Substitutions in a minibinder against DinB

The site on damage-inducible protein DinB, from an unclassified Acidobacteriota bacterium, posed a problem of polar recognition. It was rich in arginines and histidines, whose side chains need suitable partners to make up for the water they lose on burial. Every structure and binding effect described for this 86-residue minibinder was computed, and none was tested experimentally.

Target sequence: MNLAYDELLRYTSAERDKWRRWLTTNPSAMEAPVQPDGRLPTVGRLIDHIFLVERRHLQRLTGDRLSDSTGLTANNVPPLFDYGASVRRELEQYVGELDDDVADQVRTFEVREQQWPMTPRKLLFHILVHEIRHWAQIALAVRLAGFEPPGDHDLFYSKALR

Starting binder: MTRKEQIKEIEKLTKAIKAVSNDLAFEIFKKHTAGVNLDDQDSDDADDVYLEIKSEVDKKGAFKDKKRFKKYLKLTGEALQAMIAQ

In silico complex, binder last:
Amino acid sequence: MNLAYDELLRYTSAERDKWRRWLTTNPSAMEAPVQPDGRLPTVGRLIDHIFLVERRHLQRLTGDRLSDSTGLTANNVPPLFDYGASVRRELEQYVGELDDDVADQVRTFEVREQQWPMTPRKLLFHILVHEIRHWAQIALAVRLAGFEPPGDHDLFYSKALR
Amino acid sequence: MTRKEQIKEIEKLTKAIKAVSNDLAFEIFKKHTAGVNLDDQDSDDADDVYLEIKSEVDKKGAFKDKKRFKKYLKLTGEALQAMIAQ
Repeated sequence: MNLAYDELLRYTSAERDKWRRWLTTNPSAMEAPVQPDGRLPTVGRLIDHIFLVERRHLQRLTGDRLSDSTGLTANNVPPLFDYGASVRRELEQYVGELDDDVADQVRTFEVREQQWPMTPRKLLFHILVHEIRHWAQIALAVRLAGFEPPGDHDLFYSKALR
Repeated sequence: MTRKEQIKEIEKLTKAIKAVSNDLAFEIFKKHTAGVNLDDQDSDDADDVYLEIKSEVDKKGAFKDKKRFKKYLKLTGEALQAMIAQ
């Protein structure tokens, strides 16, 4: 039995839609602290990071130049989530055209001037696992800031999968 | 790798970066790496830092010599890799 990558795409996309709806009515939560002294000090900066990471790994997979930034301020919900949705559509297109044999073939990816062997399949799973880890941080951060965030983030409850 | 070994490797690479840098390039490296948490770093955080350093060094024209610029970037990548090593 093989778990399908598109199942995780559906789950993470459904979670993004839930977060977008909630943040649209709670926009001040974008400024909720995550690590005030760190590089990603707020929820909005962490969401920006999620989407930029997806963009960059997709660019690695397609052989394109890596983006330096989203070019957005990390406190404005609609443009940021529109950016994330645009990247997700490109990722879905790439995955839909990807041959399983190609996905399992070890490639060499350039990461910070070094060459790293891995399969496209591993890098694709990294994208979504990375995102899931950070949504967990966001859920905690908004709760600690005194918000009641959207519930049922657990995959166990998601209607995106059977 | 132990934390002591990790710190020693970072210090070694930082000295090498300083040796190929002018003041501007070295200050850019220090500014962007100051917030790196050795206990909770991952490859994507290191990518953020690396690309910010590369972009700022390039935009501000900190290197005139392409060989020194490439060496600076390679050492910076190695330093960031050491910072996220577990």

The starting binder met the target mainly through helix 3, with further contacts from helix 4 and a loop. It served as the first baseline, the best design so far, from which each variant was made and against which it was judged.

D47E/L51F, in helix 3, was a predicted improvement on the baseline. Binder Asp47 had formed salt bridges with target Arg60 and Arg112; the longer glutamate kept only the Arg60 bridge and lay against Arg56 and Arg112. Binder Leu51 had rested on target Arg56, whereas phenylalanine also reached Leu66 and Asp68. The ring's wider coverage may have outweighed the lost bridge, though neither substitution was tested alone. Both were carried forward.

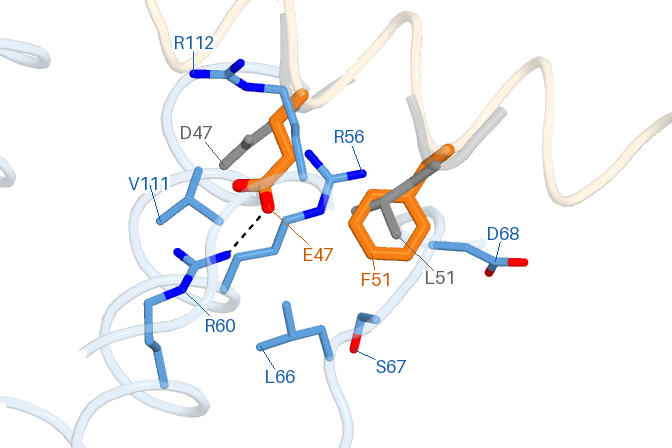
D47E/L51F, with old side chains in gray, new ones in orange and target residues, including Arg56, Arg60, Leu66, Asp68 and Arg112, in blue. Only one of the repeated predictions is pictured each time, with dashes for its possible hydrogen bonds; the text counts only contacts that most of the models share.

As a result of Q41F/E47D, predicted affinity increased. The restored binder Asp47 again paired with target Arg112 as well as Arg60, while loop residue Phe41, like the glutamine before it, only grazed target Arg39. The recovered bridge offered the more visible explanation, but a contribution from Phe41 could not be excluded. The new baseline differed from the start by Q41F/L51F.

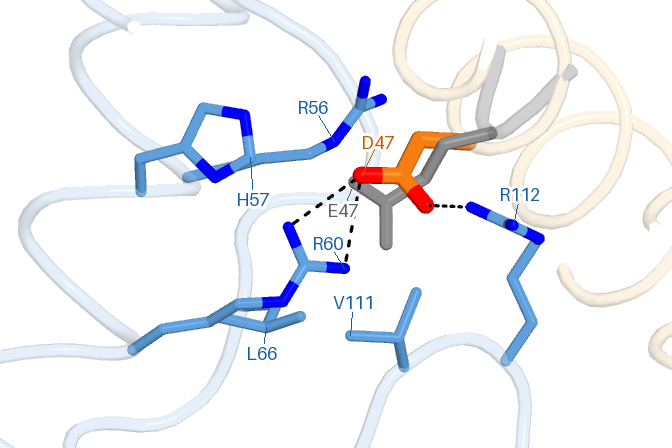
E47D with target Arg56, Arg60 and Arg112.

Introducing S43I/G77Q decreased the binder's predicted affinity. In helix 3, isoleucine kept the backbone hydrogen bond from Ser43 to target Arg112 but had no hydroxyl for the side-chain bond. In helix 4, Gln77 hydrogen-bonded to target Arg112 and Gln114, which glycine had scarcely reached. Binder Asp47 gained contact with target Arg56, but binder Leu73 and Lys74 came away from target Glu113. The new contacts apparently did not repay the losses.

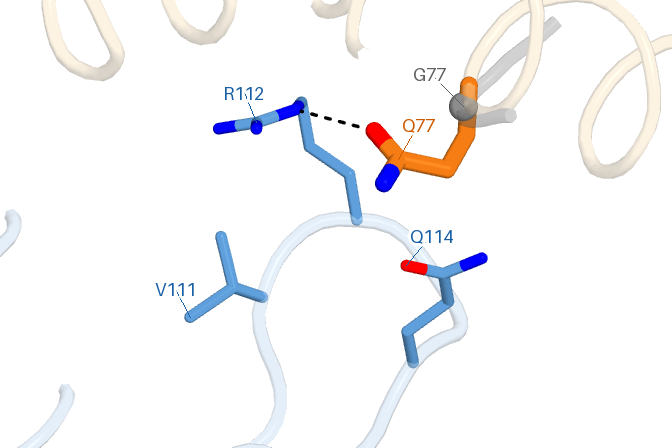
G77Q beside target Val111, Arg112 and Gln114.

Q81V/I84L was a large computed regression from the baseline. Binder Gln81, in helix 4, had hydrogen-bonded to target Arg112 and leaned on Trp116, while binder Ile84, in the terminal loop, had only brushed Arg112. The variant could not be placed reliably on the target. Valine's inability to supply that hydrogen bond was a plausible cause, though not an isolated one.

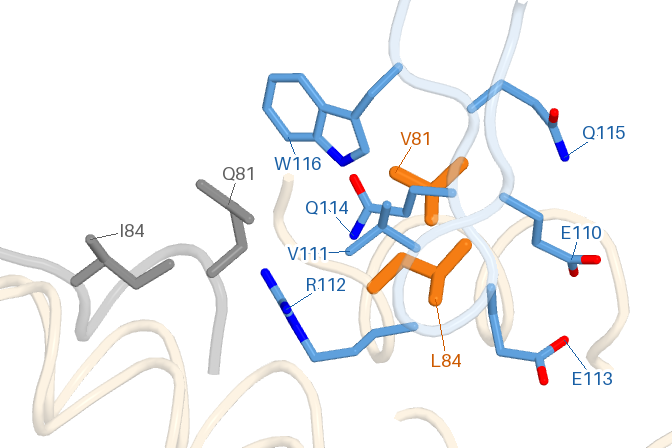
Q81V/I84L laid onto the baseline pose, near target Arg112 and Trp116.

With G35L/G77Q, predicted affinity held about level, and the baseline was kept. Binder loop residue Gly35 had hardly met target Arg39, whereas leucine settled against Gly38. Binder Gln77 again bonded to target Arg112 and Gln114, and binder Lys70 gained a salt bridge to target Glu113, but binder Gln81 lost its bond to Arg112. The glutamines may have competed for that arginine.

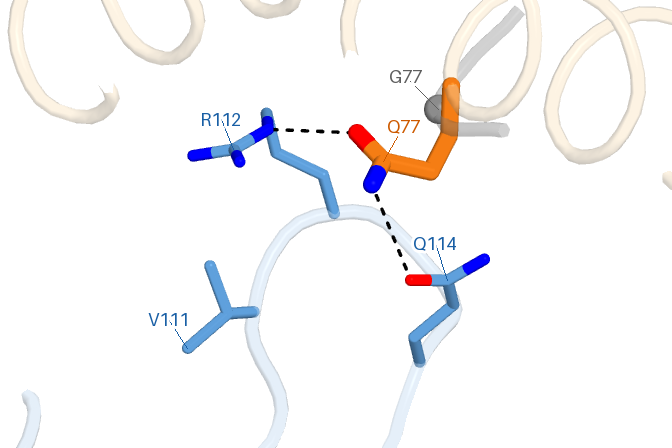
G77Q with target Arg112 and Gln114.

Introducing S55D/G77Q lowered the expected affinity. Binder Ser55, in helix 3, had sat against target Asp68, so aspartate brought like charges together. Binder Gln77 made its earlier contacts, again accompanied by the Lys70 bridge and the loss of the Gln81 bond. Since that exchange had also appeared in the level variant, repulsion from target Asp68 was a reasonable explanation, although Leu35 was absent too.

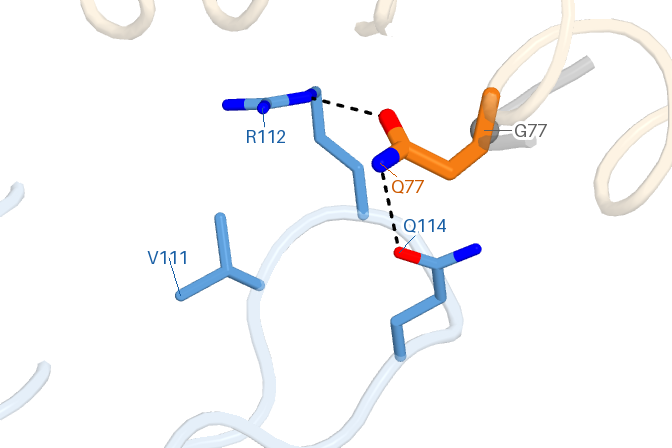
G77Q near target Val111, Arg112 and Gln114.

D48N/F51L marked a steep predicted decline from the baseline, with no dependable model of the complex. Binder Asp48, in helix 3, had formed salt bridges with target Arg39 and Arg56 and a hydrogen bond with His49. Asparagine offered a similar shape without the charge, while leucine removed the ring that had reached target Leu66 and Asp68. Either loss could have mattered.

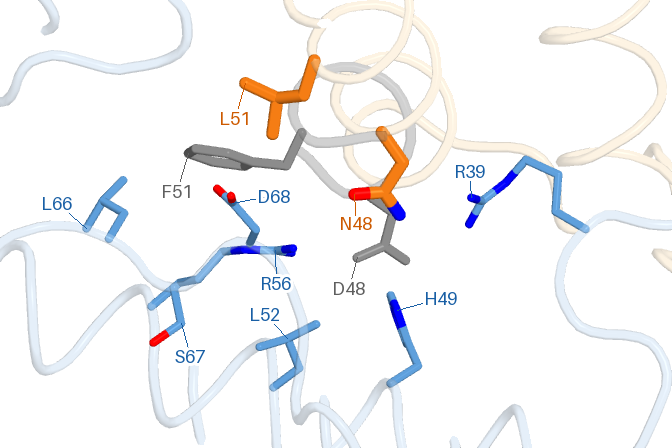
D48N/F51L superimposed on the baseline pose, with target Arg39, His49, Arg56, Leu66 and Asp68.

As a result of D44N/V49T, both in helix 3, modeled affinity fell. Binder Asn44 kept the aspartate's hydrogen bonds to target His57 and His126 and its packing against Val53 and His130. Binder Thr49 hydrogen-bonded to target Arg39 where valine had packed, and binder Ser43 lost its side-chain bond to target Arg112. A neutral amide may have partnered the histidines less well than a carboxylate, but the other changes could also account for the decline.

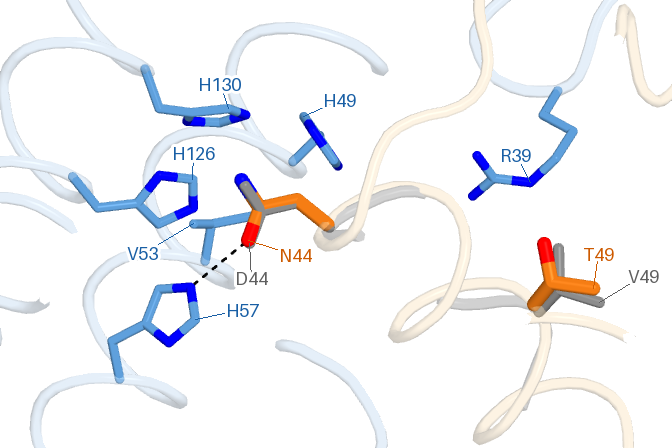
D44N/V49T among target Arg39, Val53, His57, His126 and His130.

Introducing D47P/E78P sharply reduced predicted affinity and left the binder's placement uncertain. Binder Asp47 had bridged target Arg60 and Arg112, whereas binder Glu78 had only skimmed target Gln114. Besides removing the bridging charge, the substitutions put proline, which cannot donate a backbone hydrogen bond, into helices 3 and 4, possibly distorting both.

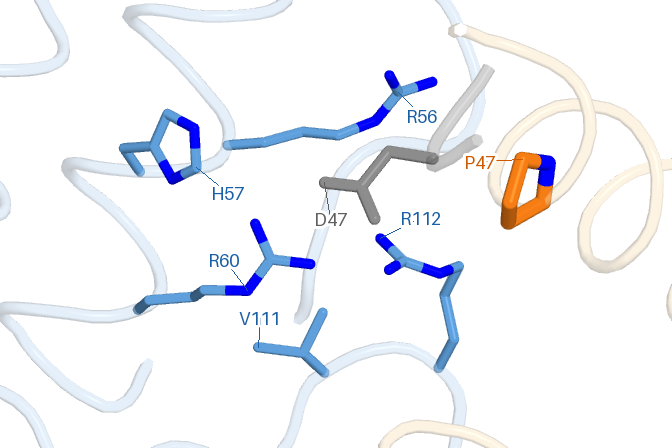
D47P overlaid on the baseline pose, beside target Arg56, Arg60 and Arg112.

D45W/D47W was predicted to fall far below the baseline and gave no trustworthy bound arrangement. In helix 3, Asp45 had paired with target Arg39, and Asp47 with target Arg60 and Arg112. Tryptophan can stack on arginine, but here bulky neutral rings were apparently poor replacements for compact anions.

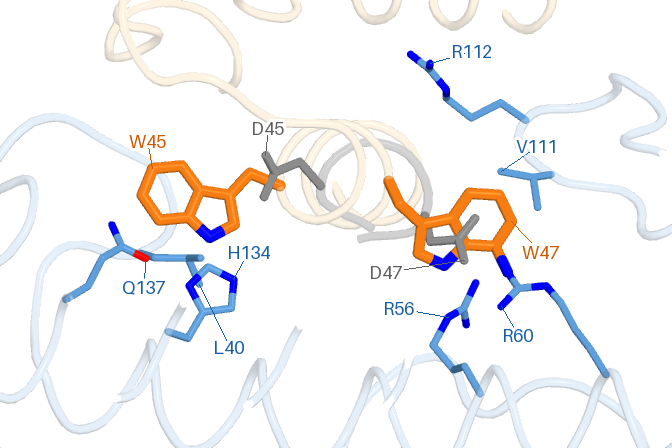
D45W/D47W with target Leu40, Arg56, Arg60, Arg112, His134 and Gln137.

Following S43A/F51L, computed affinity dropped steeply, and no reliable pose emerged. Alanine removed the binder hydroxyl that had bonded to target Arg112, and leucine replaced the ring spanning target Arg56, Leu66 and Asp68. The starting design had docked with Leu51, so that reversion alone seemed an incomplete explanation.

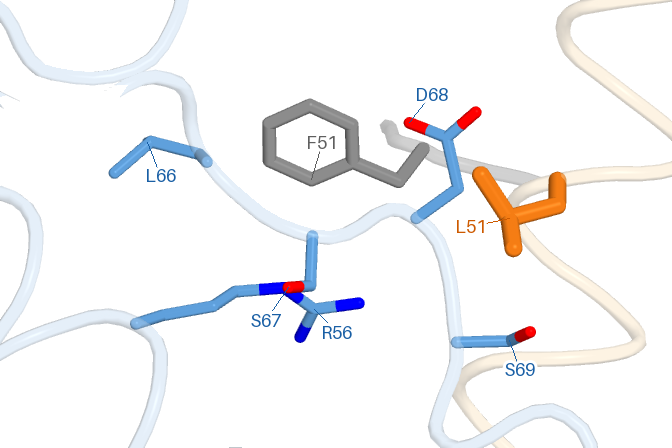
F51L laid onto the baseline pose, near target Arg56, Leu66 and Asp68.

Introducing D47N/D48E greatly weakened predicted binding, leaving the new contacts undetermined. The binder lost the charge that had faced target Arg60 and Arg112, while the acid that had met target Arg39, His49 and Arg56 grew by a methylene group. Though both changes were conservative, this site may have demanded exact charge and reach.

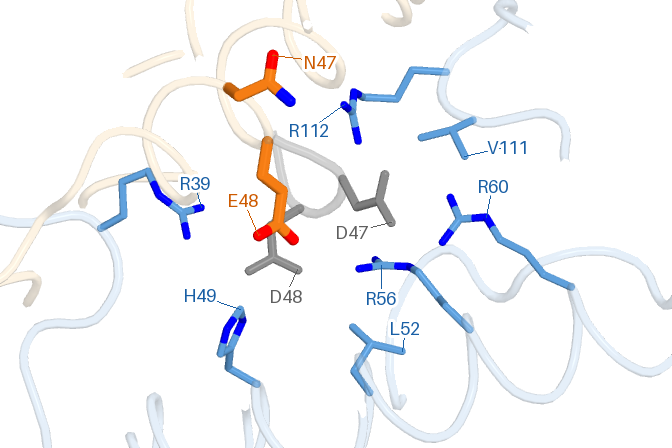
D47N/D48E superimposed on the baseline pose, with target Arg39, His49, Arg56, Arg60 and Arg112.

E9K/G35L was a computed improvement on the baseline. Binder position 9, in helix 1, made no lasting target contact with either side chain. Binder Leu35 again lay against target Gly38, replacing glycine's marginal contact with Arg39. That packing may have helped, but G35L had brought no net gain alongside G77Q. Either Gln77 had masked a benefit or Lys9 contributed in a way the contacts did not explain. Both substitutions entered the baseline.

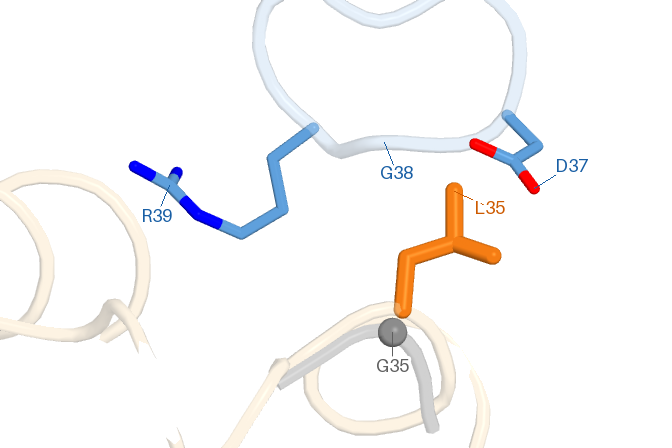
G35L beside target Asp37, Gly38 and Arg39.

As a result of A46V/D48G, expected affinity fell sharply, and the complex could not be modeled with confidence. Glycine erased the binder side chain that had engaged target Arg39, His49 and Arg56, and may have loosened helix 3. Binder Ala46 had fitted against target Arg112, where branched valine might have been crowded.

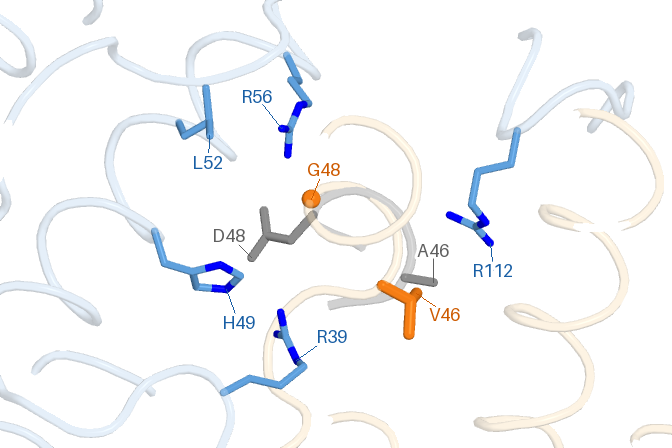
A46V/D48G overlaid on the baseline pose, among target Arg39, His49, Arg56 and Arg112.

Introducing D44A/A46S greatly decreased modeled affinity. Binder Ala44 still touched target Val53 and His130 but gave up the hydrogen bonds to His57 and His126. Binder Ser46 kept alanine's contact with target Arg112 and added a hydrogen bond, while binder Ser43 lost its side-chain bond to that arginine. The milder decline with Asn44, which had preserved the histidine bonds, suggested that those bonds mattered, although the accompanying substitutions differed.

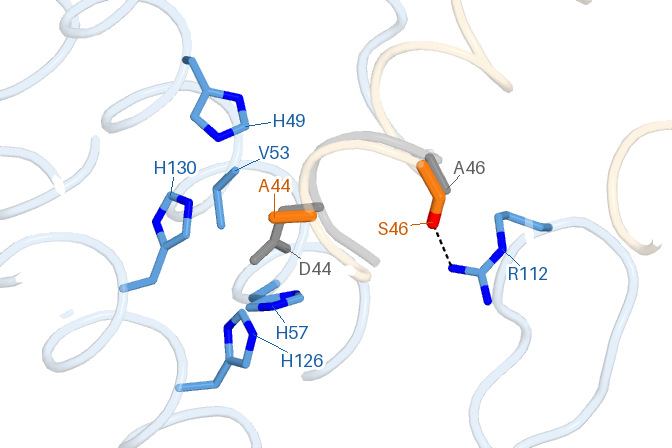
D44A/A46S with target Val53, His57, Arg112, His126 and His130.

V36W/D47W was a large predicted step down from the baseline, without a credible docked structure. Binder loop residue Val36 had made only glancing contact with target Arg39, so losing the Asp47 bridges to target Arg60 and Arg112 seemed the likelier cause. Added bulk in the loop remained a possible contributor.

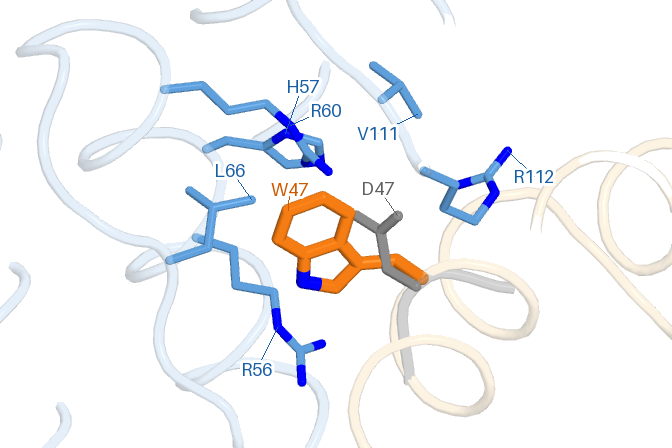
D47W laid onto the baseline pose, near target Arg56, Arg60 and Arg112.

With D48E/K74Y, predicted affinity declined severely. Binder Glu48 kept the salt bridge to target Arg39 and the hydrogen bond to His49, against which it now packed, but lost the bridge to Arg56. In helix 4, Tyr74 extended lysine's contact with target Glu113 to Gln114, while binder Ser55 parted from target Asp68. As the charge at position 48 was unchanged, a misplaced carboxylate was a plausible cause, though tyrosine could have shared the blame.

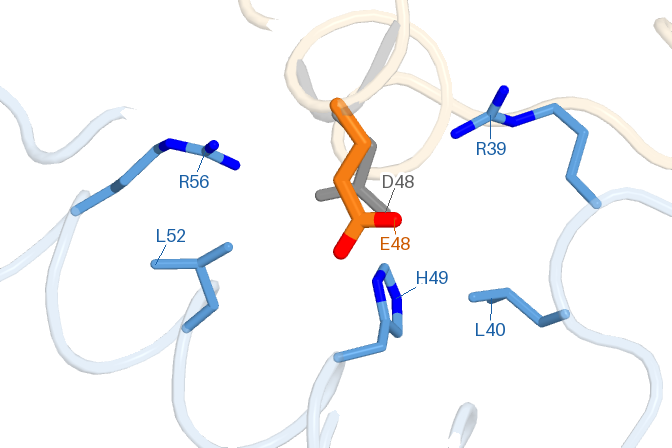
D48E among target Arg39, His49 and Arg56.

Introducing V36A/D44E lowered computed affinity by a wide margin and left the bound position unresolved. Binder Val36 had been peripheral, near target Arg39, whereas binder Asp44 had nestled among target Val53, His57, His126 and His130. Glutamate may have been too long for that pocket, although an effect of alanine on the loop was not ruled out.

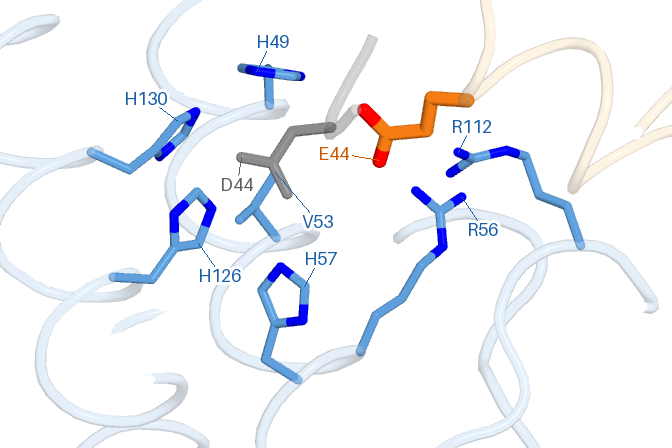
D44E superimposed on the baseline pose, with target Val53, His57, His126 and His130.

The best design overall carried E9K/G35L/Q41F/L51F. It was predicted to bind far better than the start, and its interface was modeled with confidence.

Final binder: MTRKEQIKKIEKLTKAIKAVSNDLAFEIFKKHTALVNLDDFDSDDADDVYFEIKSEVDKKGAFKDKKRFKKYLKLTGEALQAMIAQ

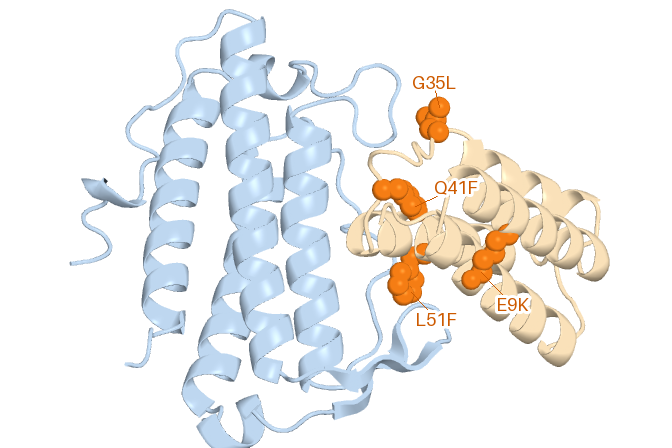
The final complex, with the target in pale blue, the binder in pale orange and side chains that differ from the start as orange spheres.

For this target, the predictions favored a binder with short acidic side chains along helix 3: Asp44 for target His57 and His126, Asp47 for target Arg60 and Arg112, and Asp48 for target Arg39, His49 and Arg56, supported by binder Asp45 at Arg39. They also favored keeping the binder's Ser43 hydroxyl, small Ala46 and Gln81 amide around target Arg112. Improvements came with hydrophobic additions beside this polar core, namely binder Phe51 over target Arg56, Leu66 and Asp68 and binder Leu35 against target Gly38. Binder Tyr50 engaged target Arg112 and Glu113 but was never varied.

The predictions disfavored variants that neutralized or removed the central aspartates, lengthened Asp44 or Asp48, put proline or tryptophan into the acidic stretch, or set a negative charge beside target Asp68. Glutamate was tolerated at binder position 47, and the extra contacts of binder Gln77 never came with a net gain. Because substitutions were made in pairs, each single-position preference remained an inference.